One glutamate in the target, a Rap1a immunity protein domain-containing protein from Erythrobacteraceae, meets three loops of the starting antibody Fv at once. It lies on a largely helical surface where hydrophobic side chains are bordered by charged ones. All structures and changes in binding described here come from computation, and none has been measured in the laboratory.

Target sequence: MRAATLTIAAALAFAAPLHAQQGEDYTPAFSAEDDLDCAIFIGAIMAEMEAEMTPDNQIGLTSALTYFVGRYEAQRGTDLMQAFTDRYPVYLQRNPAEIEQTCSVRMRSFAARLQVSGSALTRLQPPRPAQQGDTAPQE

Starting design: VH: QITLKESGPTLVKPTQTLTLTCTFSGFSLTSIVVGISWIRQPPGKALEWLALIYGNDNKYNNPSLKSRLTVTKDTSKNQVVLTMTNMDPVDTATYYCARIQRFIRLLYWGQGTLVTVSS VL: DIQMTQSPSSLSTSVGDRVTITCRASQGDNGQYAWYQQKPGKAPKLLIYEAFWRQSGVASRFSGSGSGTDFTFTISSLQPEDVATYFCQQRNYNGTTFGQGTKLEIK

Modelled complex:
Amino acid sequence: MRAATLTIAAALAFAAPLHAQQGEDYTPAFSAEDDLDCAIFIGAIMAEMEAEMTPDNQIGLTSALTYFVGRYEAQRGTDLMQAFTDRYPVYLQRNPAEIEQTCSVRMRSFAARLQVSGSALTRLQPPRPAQQGDTAPQE
Amino acid sequence: QITLKESGPTLVKPTQTLTLTCTFSGFSLTSIVVGISWIRQPPGKALEWLALIYGNDNKYNNPSLKSRLTVTKDTSKNQVVLTMTNMDPVDTATYYCARIQRFIRLLYWGQGTLVTVSS
Amino acid sequence: DIQMTQSPSSLSTSVGDRVTITCRASQGDNGQYAWYQQKPGKAPKLLIYEAFWRQSGVASRFSGSGSGTDFTFTISSLQPEDVATYFCQQRNYNGTTFGQGTKLEIK
Repeated sequence: MRAATLTIAAALAFAAPLHAQQGEDYTPAFSAEDDLDCAIFIGAIMAEMEAEMTPDNQIGLTSALTYFVGRYEAQRGTDLMQAFTDRYPVYLQRNPAEIEQTCSVRMRSFAARLQVSGSALTRLQPPRPAQQGDTAPQE
Repeated sequence: QITLKESGPTLVKPTQTLTLTCTFSGFSLTSIVVGISWIRQPPGKALEWLALIYGNDNKYNNPSLKSRLTVTKDTSKNQVVLTMTNMDPVDTATYYCARIQRFIRLLYWGQGTLVTVSS
Repeated sequence: DIQMTQSPSSLSTSVGDRVTITCRASQGDNGQYAWYQQKPGKAPKLLIYEAFWRQSGVASRFSGSGSGTDFTFTISSLQPEDVATYFCQQRNYNGTTFGQGTKLEIK
């Protein structure tokens, strides 16, 4: 509880920068429907890649799928079956190269942000007590 | 088993039009995520992308060459055809067709065909 | 148009060494990235796609990483059979571009 007590306060302080941005808007934003299109795209990939799946791309694709579904549900609610059913005809009319490129960039950005965040959290962990055999001979 | 093979003339004179056919088997060119790409490689030099065509007939040409290139498909014959106009000796290269699958993976390639452009 | 600058253009090193090849896109990250191996007289072979996913059947010593404009391909311990030319590839919305290639040789 010692130095680690500040970890919770630091995490809440990271949320404060989002509050500081509320006064400005930016034009390039992805809609919930864009998020749903990426979820549809990833689901289609996973269904067609069965024999080509490796542990690394299974993890990457599943993580991205849940990310895009989570973003969609935060904005539109949790009736996914209806959402996919309504969106799929529109998805099929979109340029597949554009969807693939956009969703690939977004998946890579998300993975990178997770890795940076994980490293930051690891640096905030309190040091473990040294074990006798870890670094130096015992006295 | 997925295979692709390029066919067409191996010698073309300057200013002539090159027509190459990619004949493939083991899949159908009907999916919006599967396509055929044409790539060339001058002897000893880098790969150069030429054109893409997907199963839904979406087409993309290399902009540095796009006025010279036409790509079409015949799904009933499992063929994709590349036409390149106004050939020049600098266009001498091995021409490949390759199957595009998701993430723009060129996993399956034909053996390539050398096209020489000379008088 | 996006240009892909690959470096080095050639590299000579020893069996067992770590090999690093880089590609830089002329514009920000807005596409997909792959790495290919090509031996003389053969079509290119896909090794890495989506910048860091190994194609099924590719040895674990091959890896890729990177984001933004800078992408890296690594052979963790060079083997004699890895002598080849390596190409990066970037595709964006409108097309695809290959790097110039890196010729890899063993001393």

Numbering is sequential along each chain and follows no antibody scheme. Binder residues carry the label VH or VL, and unlabeled residues belong to the target.

In the starting model, that glutamate, Glu100, forms a salt bridge with VL Arg91, lies against VL Gln32 and accepts a hydrogen bond from the backbone of VH Phe103. CDR-H3 covers the hydrophobic surface around Ile45, while CDR-L1 and CDR-L2 gather around Arg108. Each mutant is made from, and compared with, the best design so far, termed the parent sequence.

## VH Arg102Ile and VL Gln32Ile

The predicted effect of VH Arg102Ile with VL Gln32Ile on binding is negative. In the parent sequence, VH Arg102 of CDR-H3 lies along Ile45, Glu48 and Met49, forms a salt bridge with Glu48 and hydrogen bonds to the Ala44 backbone. VL Gln32 of CDR-L1 rests against Glu100 and Ser104. The mutant cannot be placed reliably on the target, so its contacts offer no explanation, and neither change can be blamed alone. Both are dropped.

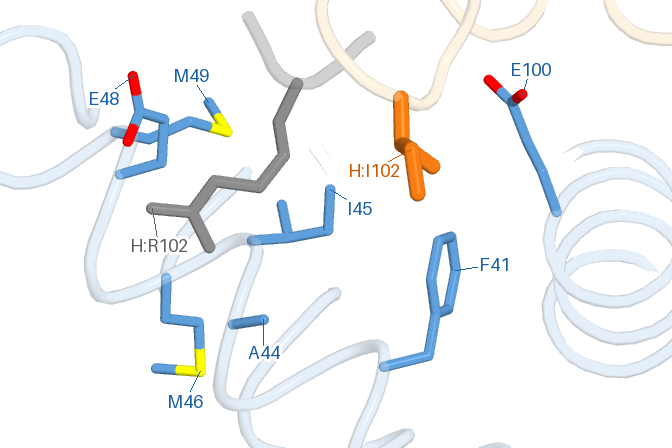
VH Arg102Ile is shown near Ala44, Ile45, Glu48 and Met49, with the old side chain in gray, the new one in orange and target residues in blue. Here and below, any dashes link polar atoms that lie close in one sampled model; the discussion ignores those that don't recur across predictions.

## VH Phe103Thr

Our model suggests that VH Phe103Thr hinders recognition of the target. This CDR-H3 ring sits among Phe41, Ile45, Leu61 and Met107, a hydrophobic pocket that a small, polar threonine probably cannot fill. The mutant's binding geometry is too uncertain to confirm this, and phenylalanine is retained.

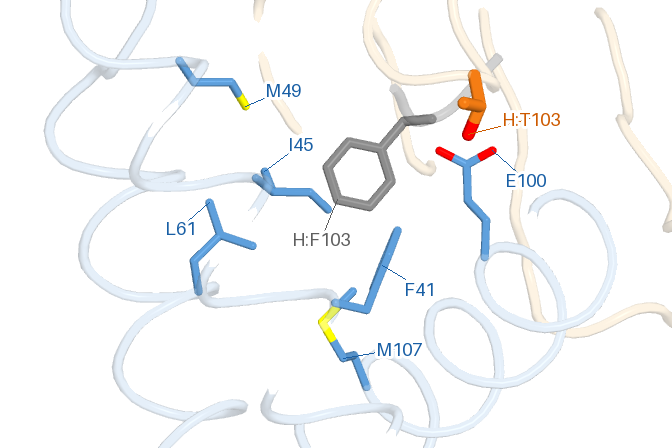
VH Phe103Thr is shown with the mutant superimposed on the earlier pose, beside Phe41, Ile45, Leu61 and Met107.

## VH Arg102Pro

The prediction for VH Arg102Pro is favorable. Proline keeps the contacts with Ile45, Glu48 and Met49 but gives up the arginine's salt bridge and hydrogen bond. In CDR-H1, VH Val33 now reaches Phe41 and Glu48, and VH Val34 also meets Glu48. Meanwhile, VH Phe103 loses Phe41, VL Glu50 loses Ser104 and VL Phe52 loses Arg108. A compact residue that restricts the backbone may shape CDR-H3 to this surface and let CDR-H1 approach. The change enters the parent sequence.

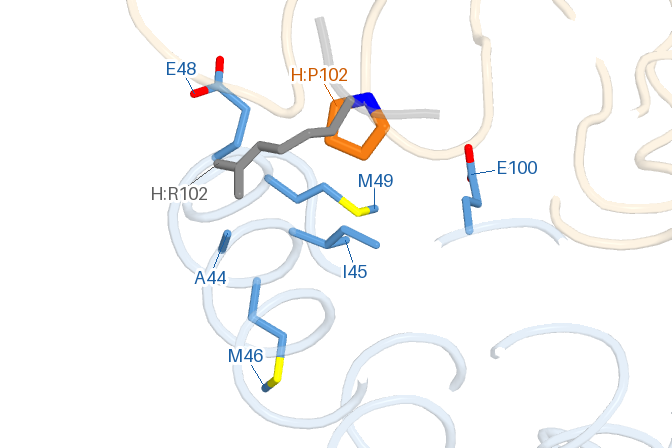
VH Arg102Pro is shown with Ala44, Ile45, Glu48 and Met49.

## VH Tyr60Ile and VL Asp29Lys

Together, VH Tyr60Ile and VL Asp29Lys have a positive computed effect on binding. The CDR-H2 tyrosine lies against Asn95 and hydrogen bonds to it, whereas isoleucine only grazes Asn95 and Ala97. In CDR-L1, VL Asp29 no longer holds its initial salt bridge to Arg108 in the parent sequence, and lysine merely brushes Glu24. A backbone hydrogen bond forms between VL Tyr93 and Gln101 as one between VL Gly31 and Arg108 disappears. These contacts do not readily explain the gain, and both changes are carried forward with their contributions unresolved.

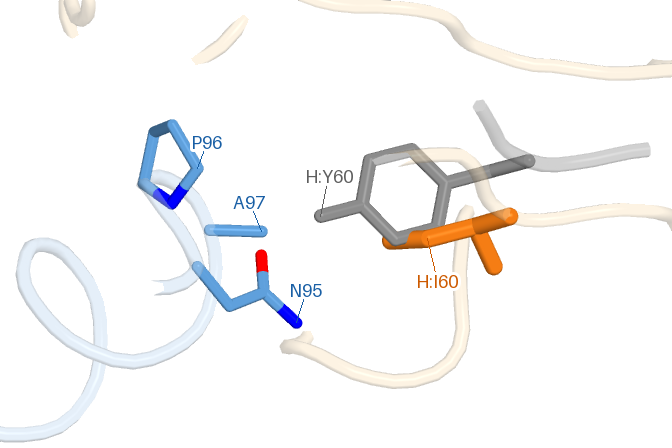
VH Tyr60Ile is shown beside Asn95, Pro96 and Ala97.

## VH Val34Lys and VL Gly31Asp

The model indicates that VH Val34Lys with VL Gly31Asp impairs recognition. The CDR-H1 lysine preserves valine's contact with Glu48 and adds a salt bridge to it. The CDR-L1 aspartate hydrogen bonds to Gln101, whereas glycine only skims Arg108. However, VL Glu50 now lies close to the similarly charged Glu100. That repulsion, or the cost of stripping water from the added charges, may outweigh the new bonds. Neither change is kept.

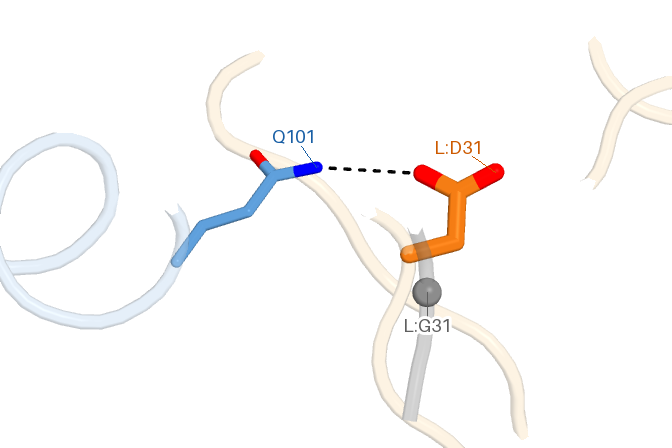
VL Gly31Asp is shown next to Gln101.

## VH Val33Leu

VH Val33Leu is predicted to make essentially no difference to binding. Both CDR-H1 side chains touch Phe41 and Ala44, with leucine reaching Ile45 in place of Glu48. VH Val34 also loses Glu48, while VL gains contacts with Leu61, Ser104 and Arg108. The position appears to accept either aliphatic residue, and valine stays.

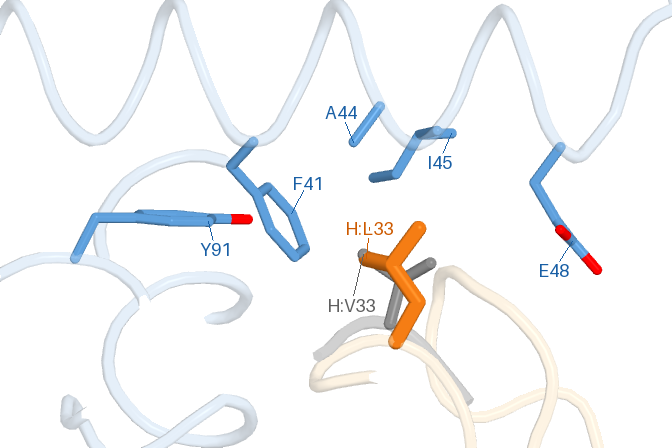
VH Val33Leu is shown among Phe41, Ala44, Ile45 and Glu48.

## VL Tyr93Ala

The modeled effect of VL Tyr93Ala on binding is positive. The CDR-L3 tyrosine rests on Glu98 and bonds to Gln101 through its backbone, while alanine sits directly against Gln101. Nearby, VL Arg91 gains a hydrogen bond to Ser104, although it also approaches the positive charge of Arg108. Removing the bulky ring may let the loop settle more closely against the helix. Alanine joins the parent sequence.

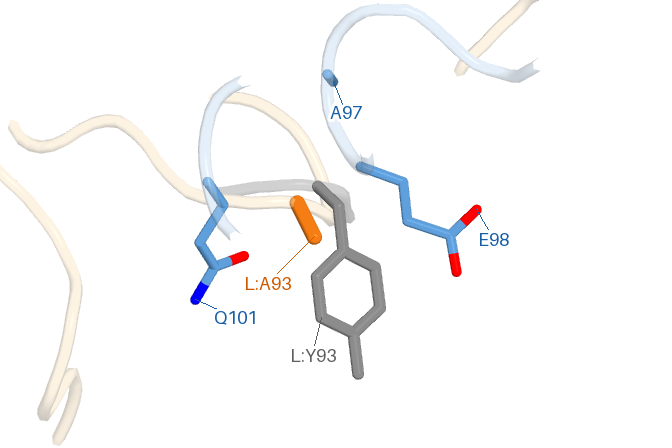
VL Tyr93Ala is shown with Ala97, Glu98 and Gln101.

## VL Trp53Leu

Our model suggests that VL Trp53Leu weakens recognition. The CDR-L2 tryptophan leans on Asn57, whereas leucine finds no lasting partner. VH Phe103 gains Met49, but both it and VL Arg91 lose packing against Glu100, and VL Asn30 loses its backbone hydrogen bond to Arg108. In this pose, the large ring may brace the edge of the interface. Tryptophan is retained.

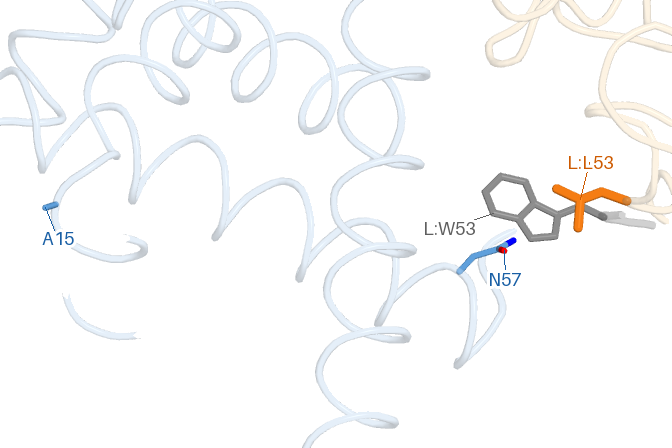
VL Trp53Leu is shown near Ala15 and Asn57.

## VH Arg105Gly

The prediction for VH Arg105Gly is strongly favorable. The CDR-H3 arginine forms a salt bridge with Glu52, while glycine makes no persistent contact, and the Fv shifts on the target. Framework residue VH Ile2 now meets Glu52, VH Ser31 hydrogen bonds to Glu48, and VH Val33 reaches Ile45. Glu48 in turn parts from VH Val33, VH Val34 and its salt bridge partner VH Arg99. The benefit is probably indirect, with the loss of a long side chain or the added backbone freedom allowing a better overall fit. The change is carried forward.

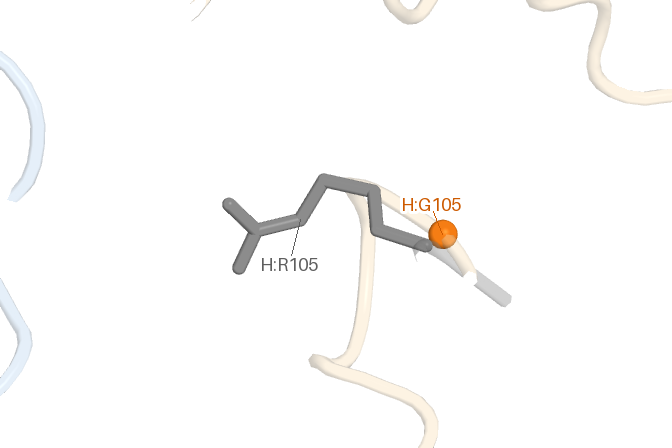
VH Arg105Gly is shown with the old binder superimposed on the new pose and no target residue near enough to draw.

## VH Asn56Gly and VL Trp53Val

The combined effect of VH Asn56Gly and VL Trp53Val on predicted binding is neutral. Glycine removes the CDR-H2 asparagine's hydrogen bonds to the backbones of Leu92 and Arg94, along with its contact with Pro96. VL Trp53 has no stable partner in the shifted pose, and valine there reaches Phe14. VL Lys29 takes over a backbone hydrogen bond to Gln101 from VL Asn30, while VL Gln32 loses packing against Glu100 and Ser104. Gains and losses may cancel, so neither change is necessarily neutral alone. The parent sequence is unchanged.

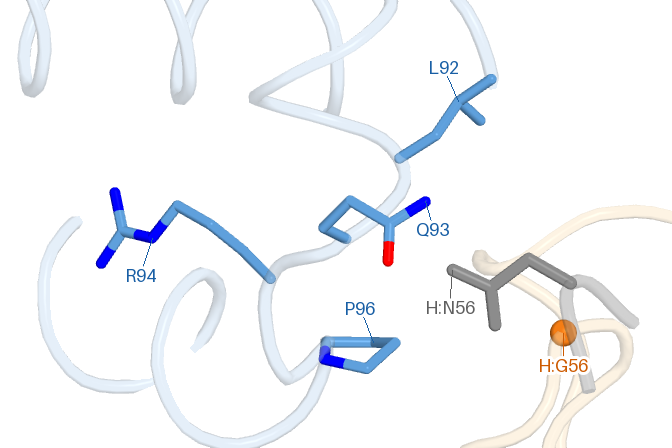
VH Asn56Gly is shown beside Leu92, Gln93, Arg94 and Pro96.

## VH Pro102Asn and VL Glu50Asp

According to the model, VH Pro102Asn with VL Glu50Asp hinders recognition. Proline by now lies against Phe41, Ile45 and Met49. Asparagine keeps Phe41 but exchanges the others for Glu100 and a hydrogen bond to the Pro96 backbone. In CDR-L2, aspartate preserves the glutamate's salt bridge with Arg108.

Several contacts also revert to the earlier arrangement: VH Ile2 leaves Glu52, VH Ser31 loses its bond to Glu48, and VH Arg99 switches from Glu52 back to Glu48. Losing proline's rigidity and hydrophobic contact is a plausible cause, though the two changes are not tested separately. Both are discarded.

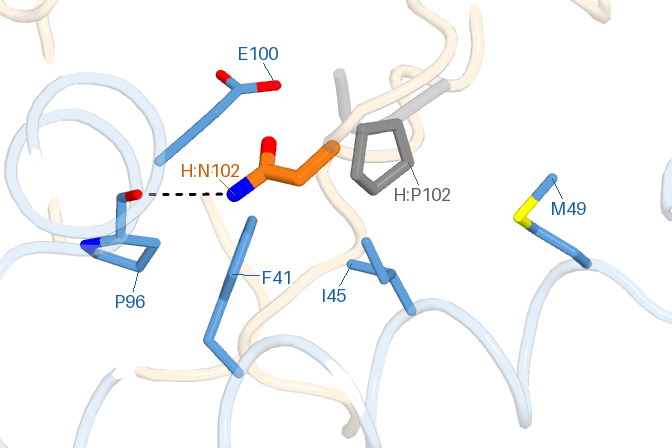
VH Pro102Asn is shown with Phe41, Ile45, Met49, Pro96 and Glu100.

## VH Tyr54Phe

VH Tyr54Phe has no appreciable effect on computed binding. Either CDR-H2 ring lies against Pro96 and Ala97, which suggests that the hydroxyl group contributes little. The parent sequence keeps tyrosine.

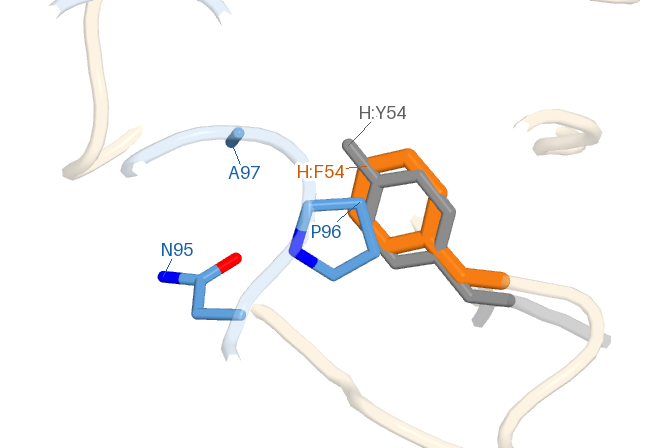
VH Tyr54Phe is shown next to Asn95, Pro96 and Ala97.

## VH Phe103Met

The expected effect of VH Phe103Met on binding is negative. In the parent sequence, the ring is enclosed by Phe41, Ile42, Ile45, Leu61, Glu100, Cys103, Ser104 and Met107. Methionine keeps the backbone hydrogen bond to Glu100 but touches only Ile45, Glu100 and Met107, and the contacts around Glu48 and Glu52 again revert. Hydrophobicity alone seems insufficient, as a flexible chain covers less of this pocket than a flat ring. The change is not kept.

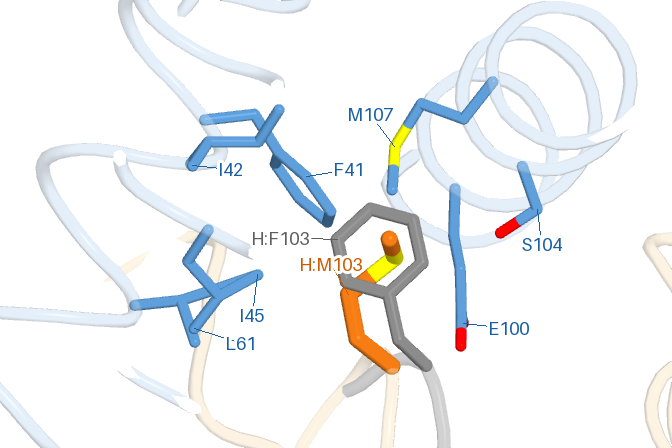
VH Phe103Met is shown among Phe41, Ile42, Ile45, Leu61, Glu100 and Met107.

## VH Ile104Tyr

Our model suggests that VH Ile104Tyr impairs recognition. This CDR-H3 isoleucine scarcely reaches Glu100, whereas tyrosine lies against Met49 and hydrogen bonds to Asn57. Despite these additions, VH Ile2 and VH Arg99 lose Glu52, and VH Ser31 loses its bond to Glu48. The larger side chain may gain local contacts at the expense of the overall fit. Isoleucine stays.

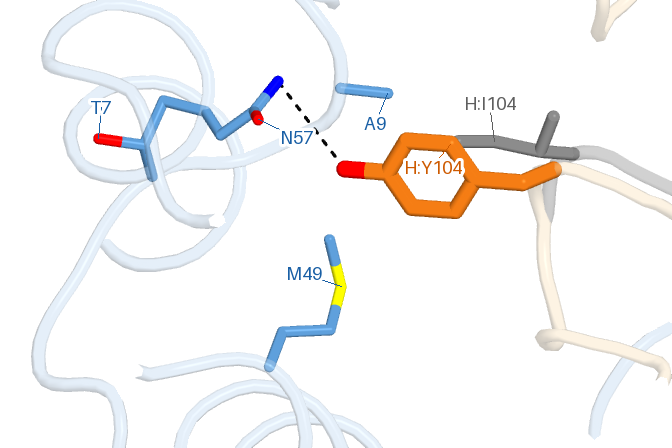
VH Ile104Tyr is shown near Thr7, Ala9, Met49 and Asn57.

## VH Phe103Tyr and VL Glu50Ser

The prediction for VH Phe103Tyr with VL Glu50Ser is strongly unfavorable. Tyrosine retains only Ile45, Leu61 and Met107 from the pocket and loses the backbone hydrogen bond to Glu100, while serine gives up the salt bridge to Arg108. The Fv moves, taking VH Val33 off Ile45, VH Ile2 off Glu52 and VH Ser31 out of its bond with Glu48. A hydroxyl in a largely nonpolar pocket and the missing charge pair could both contribute, in unknown proportions. Neither change is adopted.

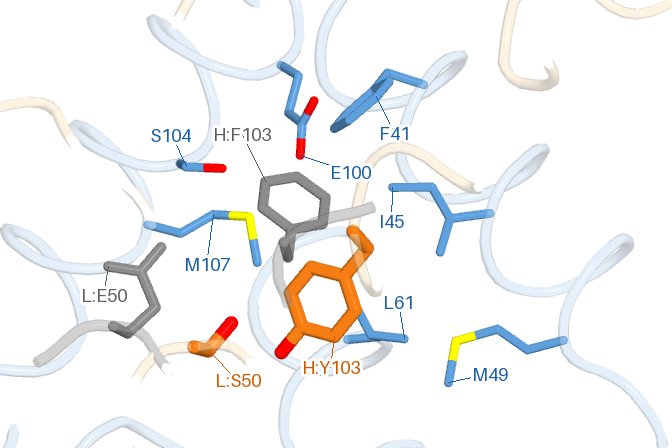
VH Phe103Tyr and VL Glu50Ser are shown with Phe41, Ile45, Leu61, Glu100, Ser104 and Met107.

## The resulting design and the preferences of the site

The best design overall is the mutant that introduces VH Arg105Gly, which also carries VH Tyr60Ile, VH Arg102Pro, VL Asp29Lys and VL Tyr93Ala. Its predicted binding is far better than that of the starting design, and its interface is modeled with confidence.

Final design: VH: QITLKESGPTLVKPTQTLTLTCTFSGFSLTSIVVGISWIRQPPGKALEWLALIYGNDNKINNPSLKSRLTVTKDTSKNQVVLTMTNMDPVDTATYYCARIQPFIGLLYWGQGTLVTVSS VL: DIQMTQSPSSLSTSVGDRVTITCRASQGKNGQYAWYQQKPGKAPKLLIYEAFWRQSGVASRFSGSGSGTDFTFTISSLQPEDVATYFCQQRNANGTTFGQGTKLEIK

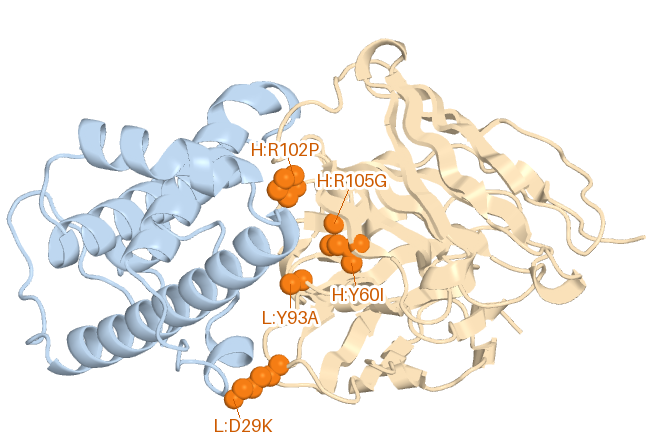
The final complex is shown with the target in pale blue, the binder in pale orange and the side chains that differ from the start as orange spheres.

The predictions favor a hydrophobic center, with VH Phe103 filling the pocket lined by Phe41, Ile45, Leu61 and Met107. Beside it they favor a compact proline at VH 102 and accept valine or leucine at VH 33. Small residues are preferred at VH 105 and VL 93, where glycine and alanine appear to let neighboring residues fit better.

Around this center, the favored model pairs VH Arg99 with Glu52, VL Arg91 with Glu100 and VL Glu50 with Arg108. Hydrogen bonds join VH Ser31 to Glu48, VL Gln32 to Glu100 and VL Tyr49 to Asn57. The stretch from Leu92 to Ala97 is met by VH Ile32, an aromatic ring at VH 54, and asparagines at VH 56 and VH 58 that bond to the target backbone. Most of these peripheral contacts are not tested individually.

The predictions argue against replacing VH Phe103, placing a bulky ring at VH 104 or keeping arginine at VH 105. On this surface, they favor preserving the fit of the hydrophobic center over adding salt bridges or hydrogen bonds at its edge.